Designing a small helical binder for shikimate kinase

How can a small protein hold on to a surface that is partly oily and partly charged? Our site on shikimate kinase from Bacilli poses this problem, with hydrophobic side chains lying among acidic and basic ones. Covering an oily patch is generally favorable, but covering a charged group strips away its water, a cost that a suitable partner must repay.

The target sequence is MKKVYLIGYMGSGKNAIGKRLSFATKMPFYDMDREIEKKMGMSIPEIFNTYGEAYFRDLETDFLRNFRTEACIIATGGGVPMRSENREILRKTGLVFFLNASFRDIWRRIANGKNRPIVLQSTRTELEALYLERKPQYVRAAHFKVETEHRTLREITKYIAFQVERLKEDKLKERIRQ

The starting binder, a 72-residue minibinder, is SKKKLKKFKKKFKKSMKKFRKKARKAVNKALKAGDYEEAYRLYLKYIRQGGRRIGMYLYLASHMQRRIEEEQ

Predicted starting complex, target first:
């Protein structure tokens, strides 16, 4: 059975959906950023600061090349699908679900966080430009584009779980016919 | 003119390299001191600078916030 990848912007709900999907499907969940940190013994900011962004982006590609666990759910960092090699690996090795949150929802989650304002209102236009710039790469990487606006985490999880199970059944049917 | 645009781009690129080097040094100093609140504050400051790295600084700020919450 292939891996299930969840991709999308920061604030799109990848980890929350991934954990719910893990419970629903009995497949283990991995936060790719956490797995990279575990392997390096360093936080992501420490890796960026010590070795630079290019090195960290190579660690992301190395994870995709070398992660052996099958039948699992992986939430990727938001930058992962921006590299074309990563998009190829994602599509080749798993089922890719793009959690397509509206910019309004993304902005609300990152601007109104309870413990901080991560961003200032003055940066909204720049972040929206980034959102629009990145979206085509998420679409290219995805097998499924999952609209999340006006849907609960439970509804989104059920949809993804249904698609995973349906594709397992379709693959079995193809194998029987050959 | 084409010459003025090329010269502006070169100066801007050089200025951004200097900014990034200073930013990395400041964050490194905070991280080595175990001052994750300061590293978080610095990333928020760098988000205000805008540009192509705004997404990266947001990403790094979120990881610092997560680390701060785990240490409490």
């Amino acid at each position: 059975m292939k891996k299930v990848y969840l991709i999308g912007y920061m604030g799109s709900g990848k980890n929350a959906i991934g954990k719910r999907l893990s419970f629903a499907t009995k497949m283990p969940f991995y936060d790719m950023d956490r797995e990279i940190e575990k392997k390096m013994g360093m936080s992501i900011p420490e890796i960026f600061n010590t070795y630079g962004e290019a090195y960290f982006r190579d660690l992301e590609t190395d994870f995709l090349r070398n992660f052996r666990t099958e039948a699992c759910i992986i939430a990727t960092g938001g930058g992962v699908p921006m590299r074309s090699e990563n998009r190829e690996i994602l599509r080749k090795t798993g089922l890719v679900f793009f959690l397509n949150a509206s910019f309004r929802d993304i902005w609300r989650r990152i601007a109104n966080g309870k413990n901080r304002p991560i961003v200032l209102q003055s940066t909204r236009t720049e972040l929206e430009a980034l959102y629009l710039e990145r979206k085509p790469q998420y679409v290219r990487a995805a097998h499924f584009k999952v609209e999340t606006e006006h849907r609960t985490l439970r509804e989104i999880t059920k949809y993804i779980a249904f698609q995973v199970e349906r594709l397992k059944e379709d693959k079995l049917k193809e194998r029987i016919r050959q | 003119s084409k010459k003025k645009l090329k010269k502006f781009k070169k100066k801007f690129k050089k200025s951004m390299k200097k900014f990034r080097k200073k930013a990395r040094k400041a964050v490194n100093k905070a991280l080595k001191a175990g001052d994750y609140e300061e590293a978080y504050r610095l990333y928020l400051k760098y988000i205000r600078q805008g540009g192509r790295r705004i997404g990266m600084y947001l990403y790094l700020a979120s990881h610092m916030q997560r680390r701060i919450e785990e240490e409490q």

The binder's second helix makes most of the starting contacts, from the target's I44, P45 and F48 to its charged D31, D33 and R34, while the first helix rests near the target's N49. All structures here, and all verdicts on whether binding rises, falls or holds, are computed rather than measured. Each round makes a mutation in the working design, the best binder so far.

Round 1 is L44A, which shortens a leucine in the binder's second helix that lies against the target's I118. Is L44A likely to make the binder stickier toward the target?

Prediction: No, likely less sticky. A44 has no lasting contact, and the binder shifts. Its N28 gains a hydrogen bond to the target's T50 and its K32 meets E46, but its Y43, R48 and I54 leave the target's P45, L120 and T123, respectively. The leucine's reach probably helps to seat the helix in the starting pose.

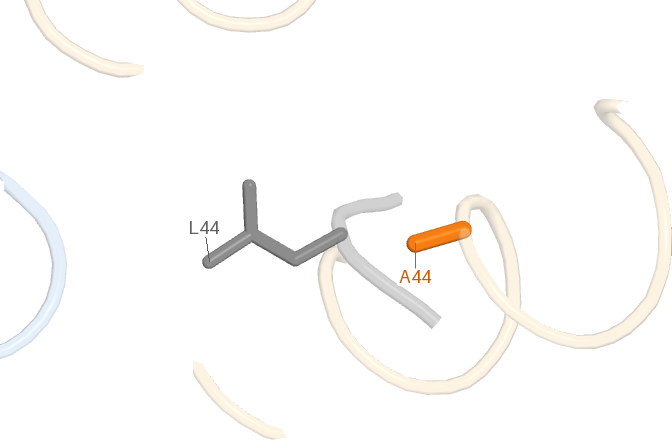
L44A with the two binders superimposed, the old side chain gray and the new one orange; target residues, blue in these close-ups, are too distant to appear here. Only one of the repeated predictions is pictured each time, with dashes for its possible hydrogen bonds; a bond that most other predictions lack is treated as absent in the text.

Round 2 is E69D, near the end of the second helix, where the glutamate makes no consistent contact with the target. Does the E69D variant lose affinity?

Prediction: Yes, affinity is lost. D69 just grazes the target's K114. The binder's L58 gains contact with the target's L127 and its R67 forms a salt bridge with E37, while its L60 loses P45. Aspartate keeps the charge but suits helices less well, which may explain the cost.

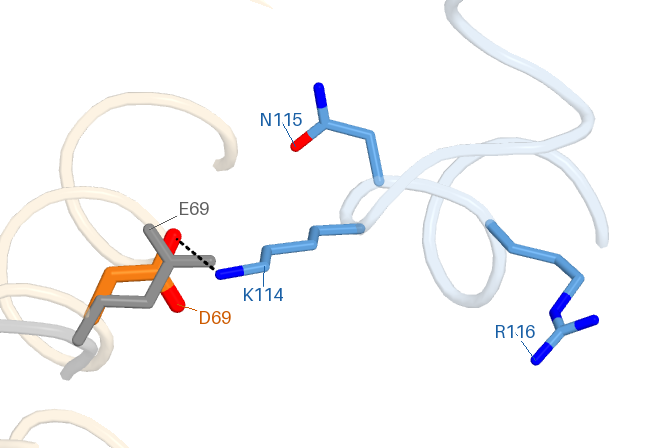
E69D beside the target's K114, N115 and R116.

Round 3 is M56Y. This methionine in the second helix rests on the target's F48 and E53. How does the M56Y variant bind compared with the working design?

Prediction: It binds about as well. Y56 covers the same target residues, and the binder's Y43 adds a hydrogen bond to the target's N49. An aromatic ring can apparently stand in for the flexible methionine. With no clear gain, the working design keeps M56.

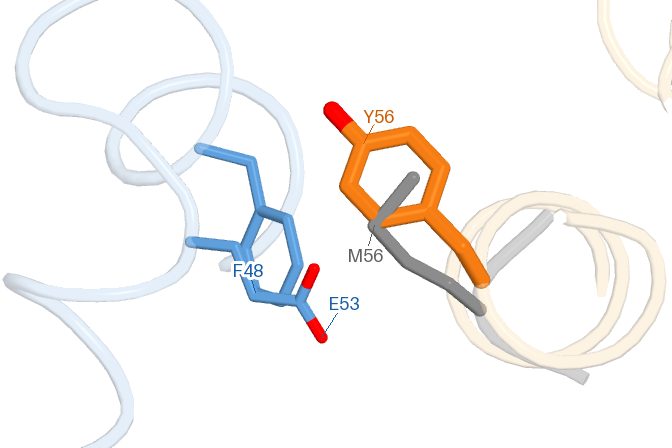
M56Y with the target's F48 and E53.

Round 4 is Y40F, which removes the hydroxyl from a second-helix tyrosine that only brushes the target's R116 and P117. How would Y40F change the binder's engagement with the target?

Prediction: It weakens engagement greatly, and no reliable bound arrangement emerges. Such faint contacts do not explain so large an effect.

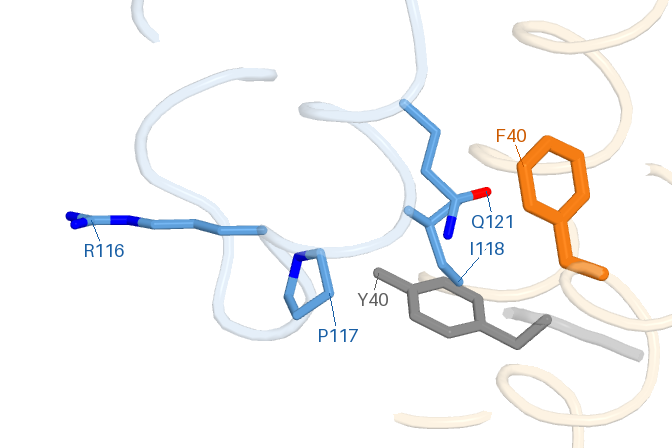
Y40F near the target's R116, P117, I118 and Q121.

Round 5 is N28M, in the first helix, where the asparagine lightly touches the target's N49. Where does the N28M variant land relative to the working design?

Prediction: Far below it, with the binder's placement left uncertain. An oily side chain may be a poor match for this polar edge, though the slight original contact offers little evidence.

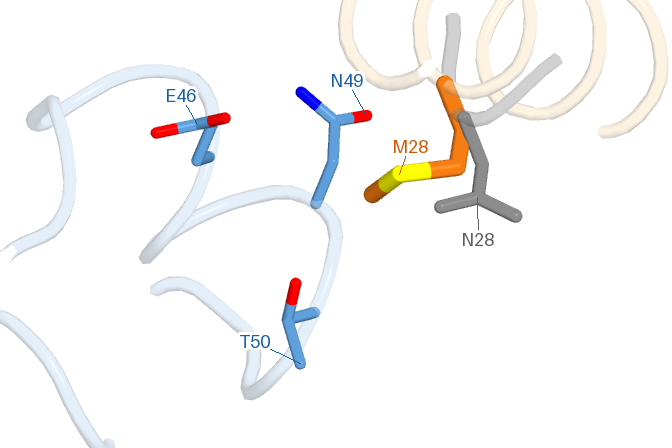
N28M near the target's E46, N49 and T50.

Round 6 is M56G, which removes the binder side chain lying against the target's F48 and E53. Is M56G likely to make the binder stickier?

Prediction: No, likely far less sticky, and the complex has no dependable pose. Since tyrosine is tolerated here, the position seems to need enough bulk to cover F48. Glycine offers none and also tends to loosen a helix.

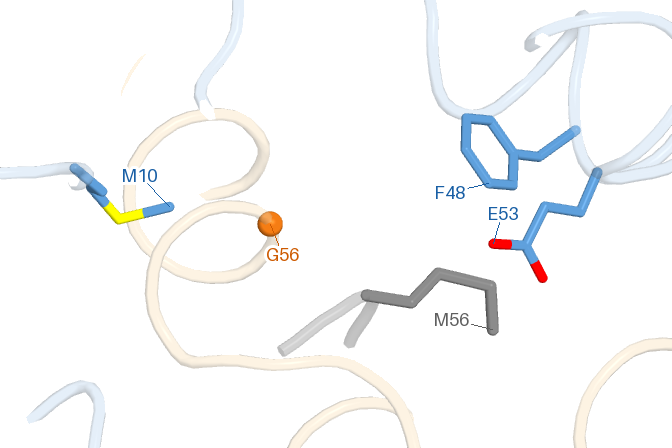
M56G overlaid on the working design's pose, with the target's M10, F48 and E53.

Round 7 is Q65W. The glutamine, late in the second helix, makes glancing contact with the target's N115. Does the Q65W variant lose affinity?

Prediction: Yes, a great deal, and the binder cannot be placed with confidence. A large, rigid ring may be hard to fit beside this polar target loop, though the contacts do not settle the cause.

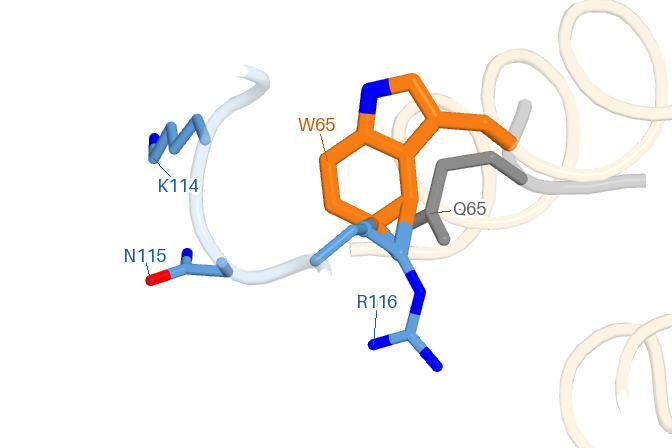
Q65W beside the target's K114, N115 and R116.

Round 8 is R66Y. This second-helix arginine forms a salt bridge with the target's D31 and also lies against the target's R34, close to a like charge. How does the R66Y variant bind compared with the working design?

Prediction: It binds far more weakly, without a trustworthy pose. Tyrosine removes the repulsion from R34 but cannot supply a charge for D31. The salt bridge is probably worth more than the repulsion costs.

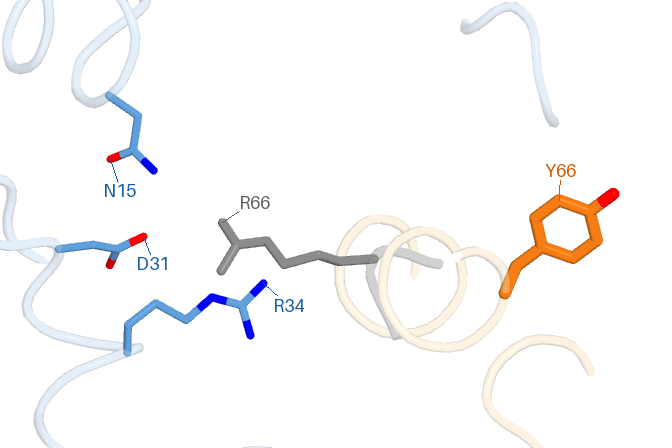
R66Y overlaid on the working design's pose, with the target's N15, D31 and R34.

Round 9 is L60F, at a second-helix leucine nestled against the target's I44, P45 and F48. How would L60F change engagement?

Prediction: It weakens engagement sharply, leaving no well-defined complex. Both side chains are hydrophobic, so shape is the likely issue: a broad, flat ring may not fit where the branched leucine does.

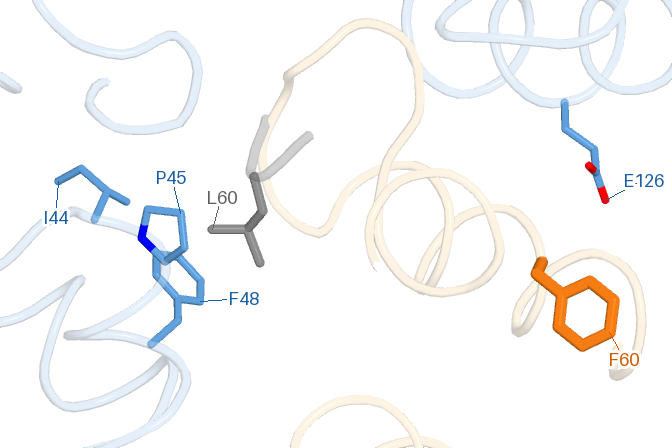
L60F overlaid on the working design's pose, with the target's I44, P45, F48 and E126.

Round 10 is L31M. The leucine, in the first helix, contacts the target's P45, E46 and N49. Where does the L31M variant land relative to the working design?

Prediction: Far below it, with no convincing pose. Methionine is similar in size but unbranched and more flexible, so it may hold this edge of the interface, or the binder's own fold, less firmly.

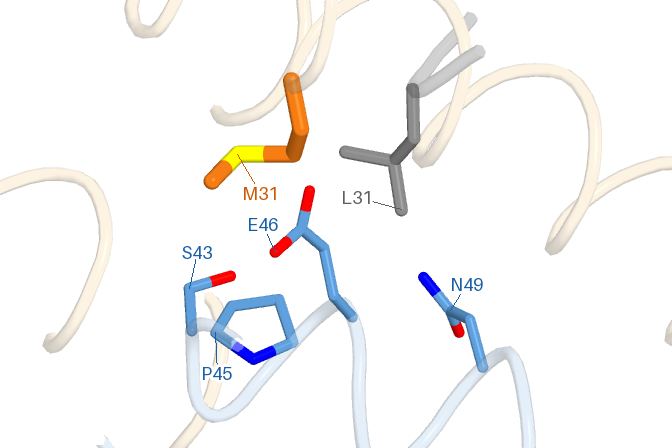
L31M with the target's S43, P45, E46 and N49.

Round 11 is N28E, at the first-helix asparagine that skims the target's N49. Is N28E likely to make the binder stickier?

Prediction: Yes, likely stickier. E28 still only skims N49, so the contacts do not account for the gain. Unlike the methionine tried here, glutamate is charged and could steady the helix by pairing with the binder's own R24 or K32, each a turn away. N28E joins the working design.

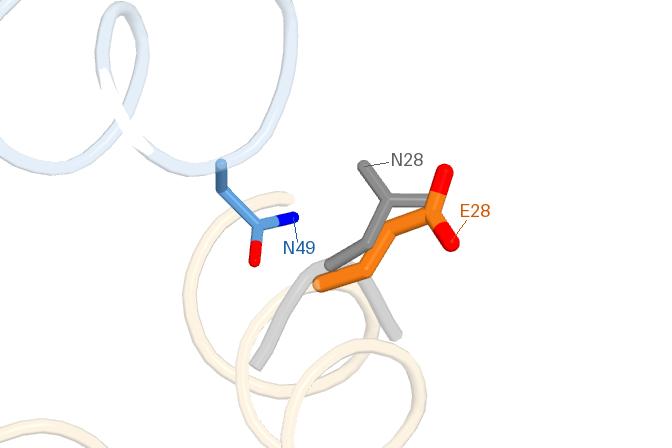
N28E beside the target's N49.

Round 12 is H63W. This second-helix histidine forms a hydrogen bond with the target's D33 and sits against D33, I44 and P45. Does the H63W variant lose affinity?

Prediction: Yes, the loss is large, and the pose becomes unreliable. Tryptophan can also donate a hydrogen bond, but its double ring is probably too big for the space between the acid and the hydrophobic patch.

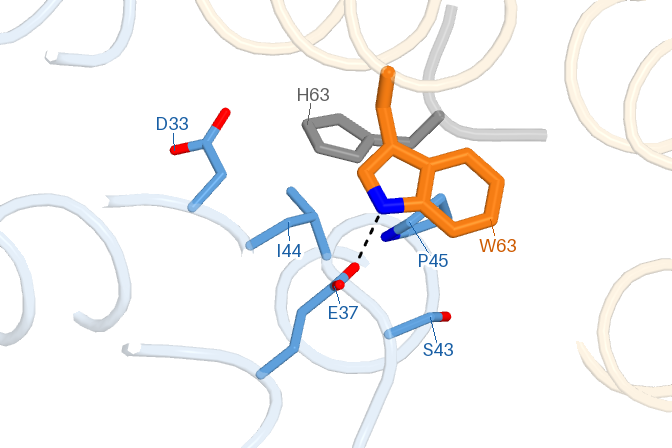
H63W among the target's D33, E37, S43, I44 and P45.

Round 13 is R24L, at a first-helix arginine that now makes only slight contact with the target's N49. How does the R24L variant bind compared with the working design?

Prediction: It binds much more weakly, and no clear docking position is found. The target contact is too faint to explain this. Leucine may be unsuited to a polar edge, and it would remove any pairing with the binder's E28.

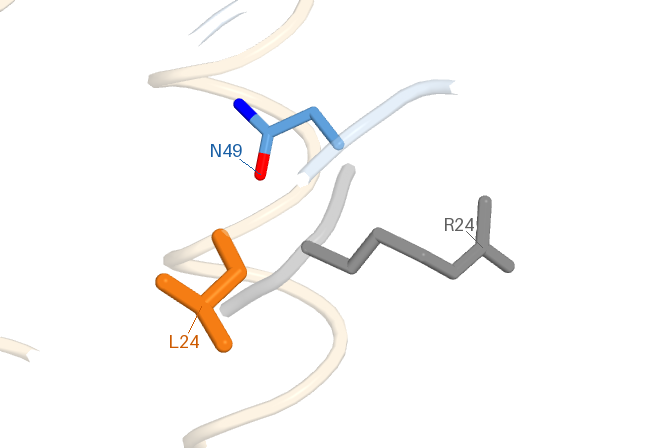
R24L beside the target's N49.

Round 14 is H63V, which puts a small, branched side chain in place of the histidine that bonds to the target's D33 and leans on I44 and P45. How would H63V change engagement?

Prediction: It weakens engagement. V63 keeps I44 and P45 but loses D33. The binder's R66 forms a salt bridge with D33 and no longer has its charge close to the target's R34, yet this apparently fails to replace the histidine's hydrogen bond and packing.

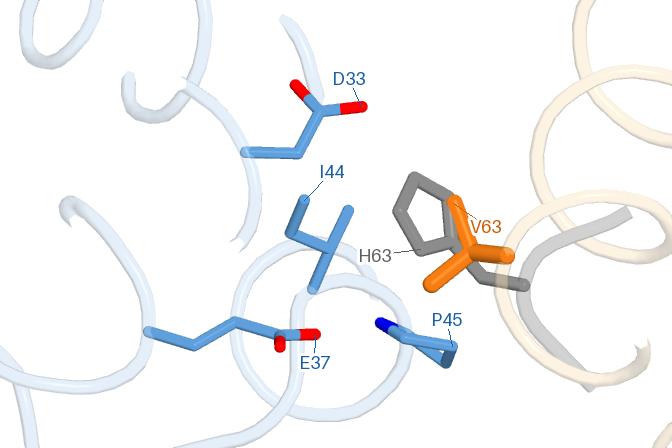
H63V with the target's D33, E37, I44 and P45.

Round 15 is H63R, which places a long, positive side chain at the same binder position, where histidine spans the target's D33, I44 and P45. Where does the H63R variant land relative to the working design?

Prediction: Below it, even though R63 forms salt bridges with the target's D33 and E37 and still contacts I44 and P45. Confining and partly burying an arginine may cost more than those bridges return. Taken together, the substitutions here suggest a need for a compact ring that both packs and hydrogen bonds.

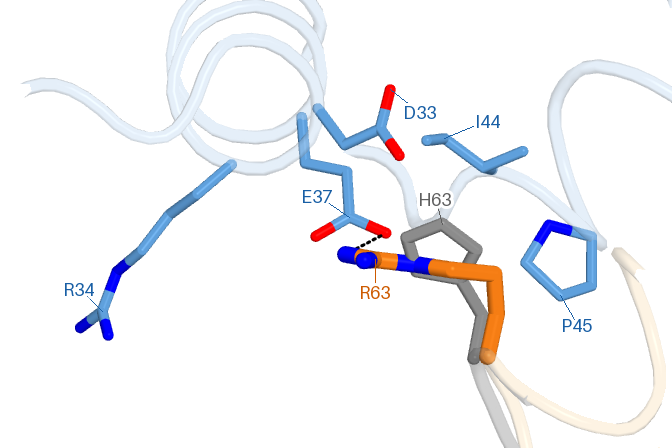
H63R with the target's D33, R34, E37, I44 and P45.

Round 16 is G55D, at a second-helix glycine that scarcely reaches the target's L130. Is G55D likely to make the binder stickier?

Prediction: No, likely about unchanged. D55 settles against L130 and forms a salt bridge with the target's R134, while the binder's M56 loses the target's E53. Gains and costs seem to cancel, and the working design keeps G55.

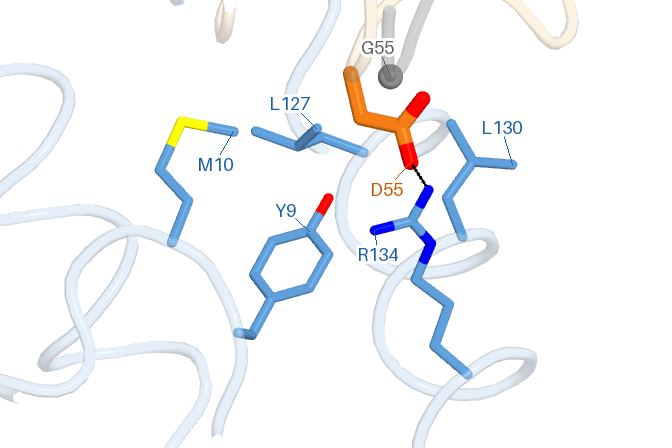
G55D with the target's Y9, M10, L127, L130 and R134.

Round 17 is I54N. In the working design, this second-helix isoleucine lies along the target's T123, E126 and L127. Does the I54N variant lose affinity?

Prediction: Yes, severely, and the binder has no credible pose. Asparagine is similar in size but polar, so it probably cannot replace the hydrophobic packing against this target helix.

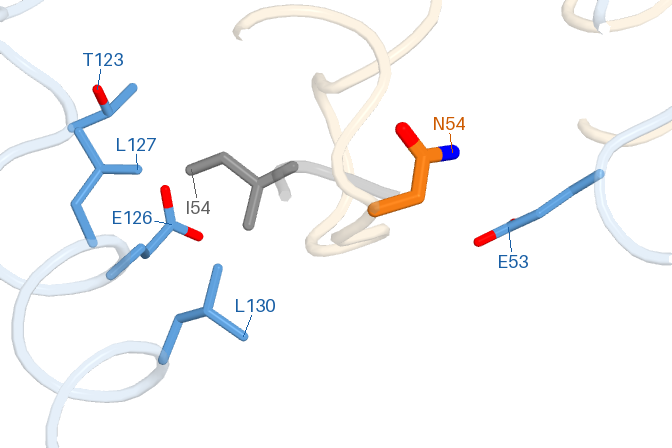
I54N overlaid on the working design's pose, with the target's E53, T123, E126, L127 and L130.

Round 18 is Y43K, at a second-helix tyrosine that rests on the target's P45. How does the Y43K variant bind compared with the working design?

Prediction: It binds far more tightly. K43 itself has no persistent target contact, but the binder shifts. In the first helix, F12 now meets the target's I118, and R20 forms a hydrogen bond with S122 and a salt bridge with E126, while the binder's L31 leaves the target's P45 and E46. The benefit looks indirect: replacing the ring may free the binder to adopt a better seating. Y43K is carried forward.

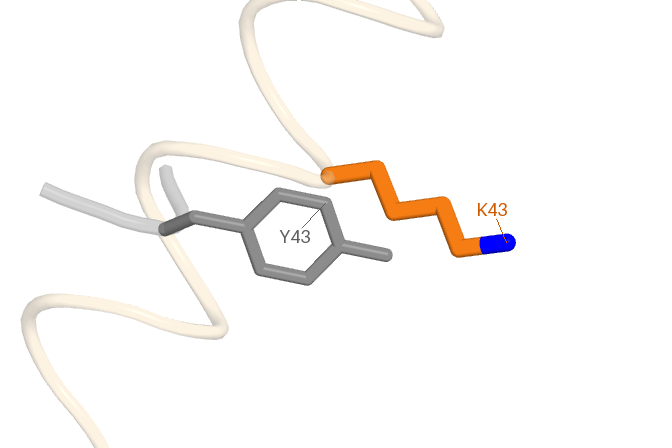
Y43K with the two binders superimposed and no target residue near enough to be drawn.

The best design overall is N28E+Y43K, with a confidently modelled interface and predicted binding far better than that of the starting binder. Its sequence is SKKKLKKFKKKFKKSMKKFRKKARKAVEKALKAGDYEEAYRLKLKYIRQGGRRIGMYLYLASHMQRRIEEEQ

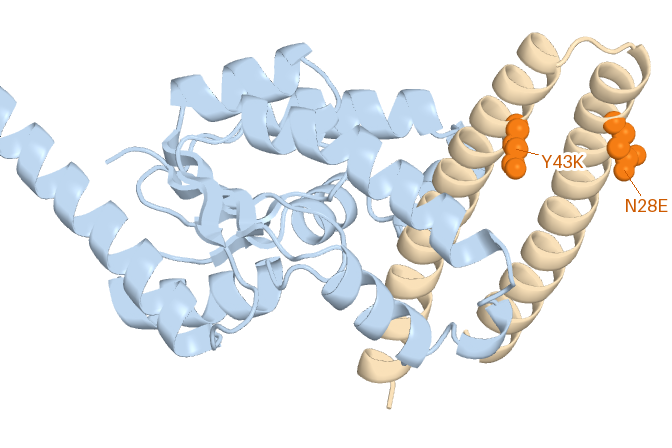
The whole final complex, with the target pale blue, the binder pale orange and the side chains changed by N28E+Y43K as orange spheres.

What, then, does this target want? The predictions favor a second helix with well-fitted hydrophobic side chains: isoleucine at binder position 54 against the target's T123, E126 and L127, methionine or tyrosine at 56 against F48, and leucine at 60 against P45 and F48. The binder's L58 and Y59, never mutated here, extend this surface, and Y59 also hydrogen bonds to the target's D33. At the charged end, the predictions favor histidine at 63 for the target's D33 and arginine at 66 for D31, with the binder's E70 pairing with the target's R34.

Away from this core, the favored residues are glutamate at binder position 28 and lysine at 43, the latter accompanying a pose in which the binder's F12 and R20 reach the target's I118 and E126. The other mutations were judged before that shift, so their lessons may not all carry over. Within that limit, the predictions argue against bigger rings at 60 and 63, a bulky ring at 65, lost hydrophobic bulk at 44, 54 or 56, and oily replacements at 24 and 28. They also counsel against assuming that a conservative swap such as Y40F, L31M or E69D is harmless, or that an added salt bridge is a gain.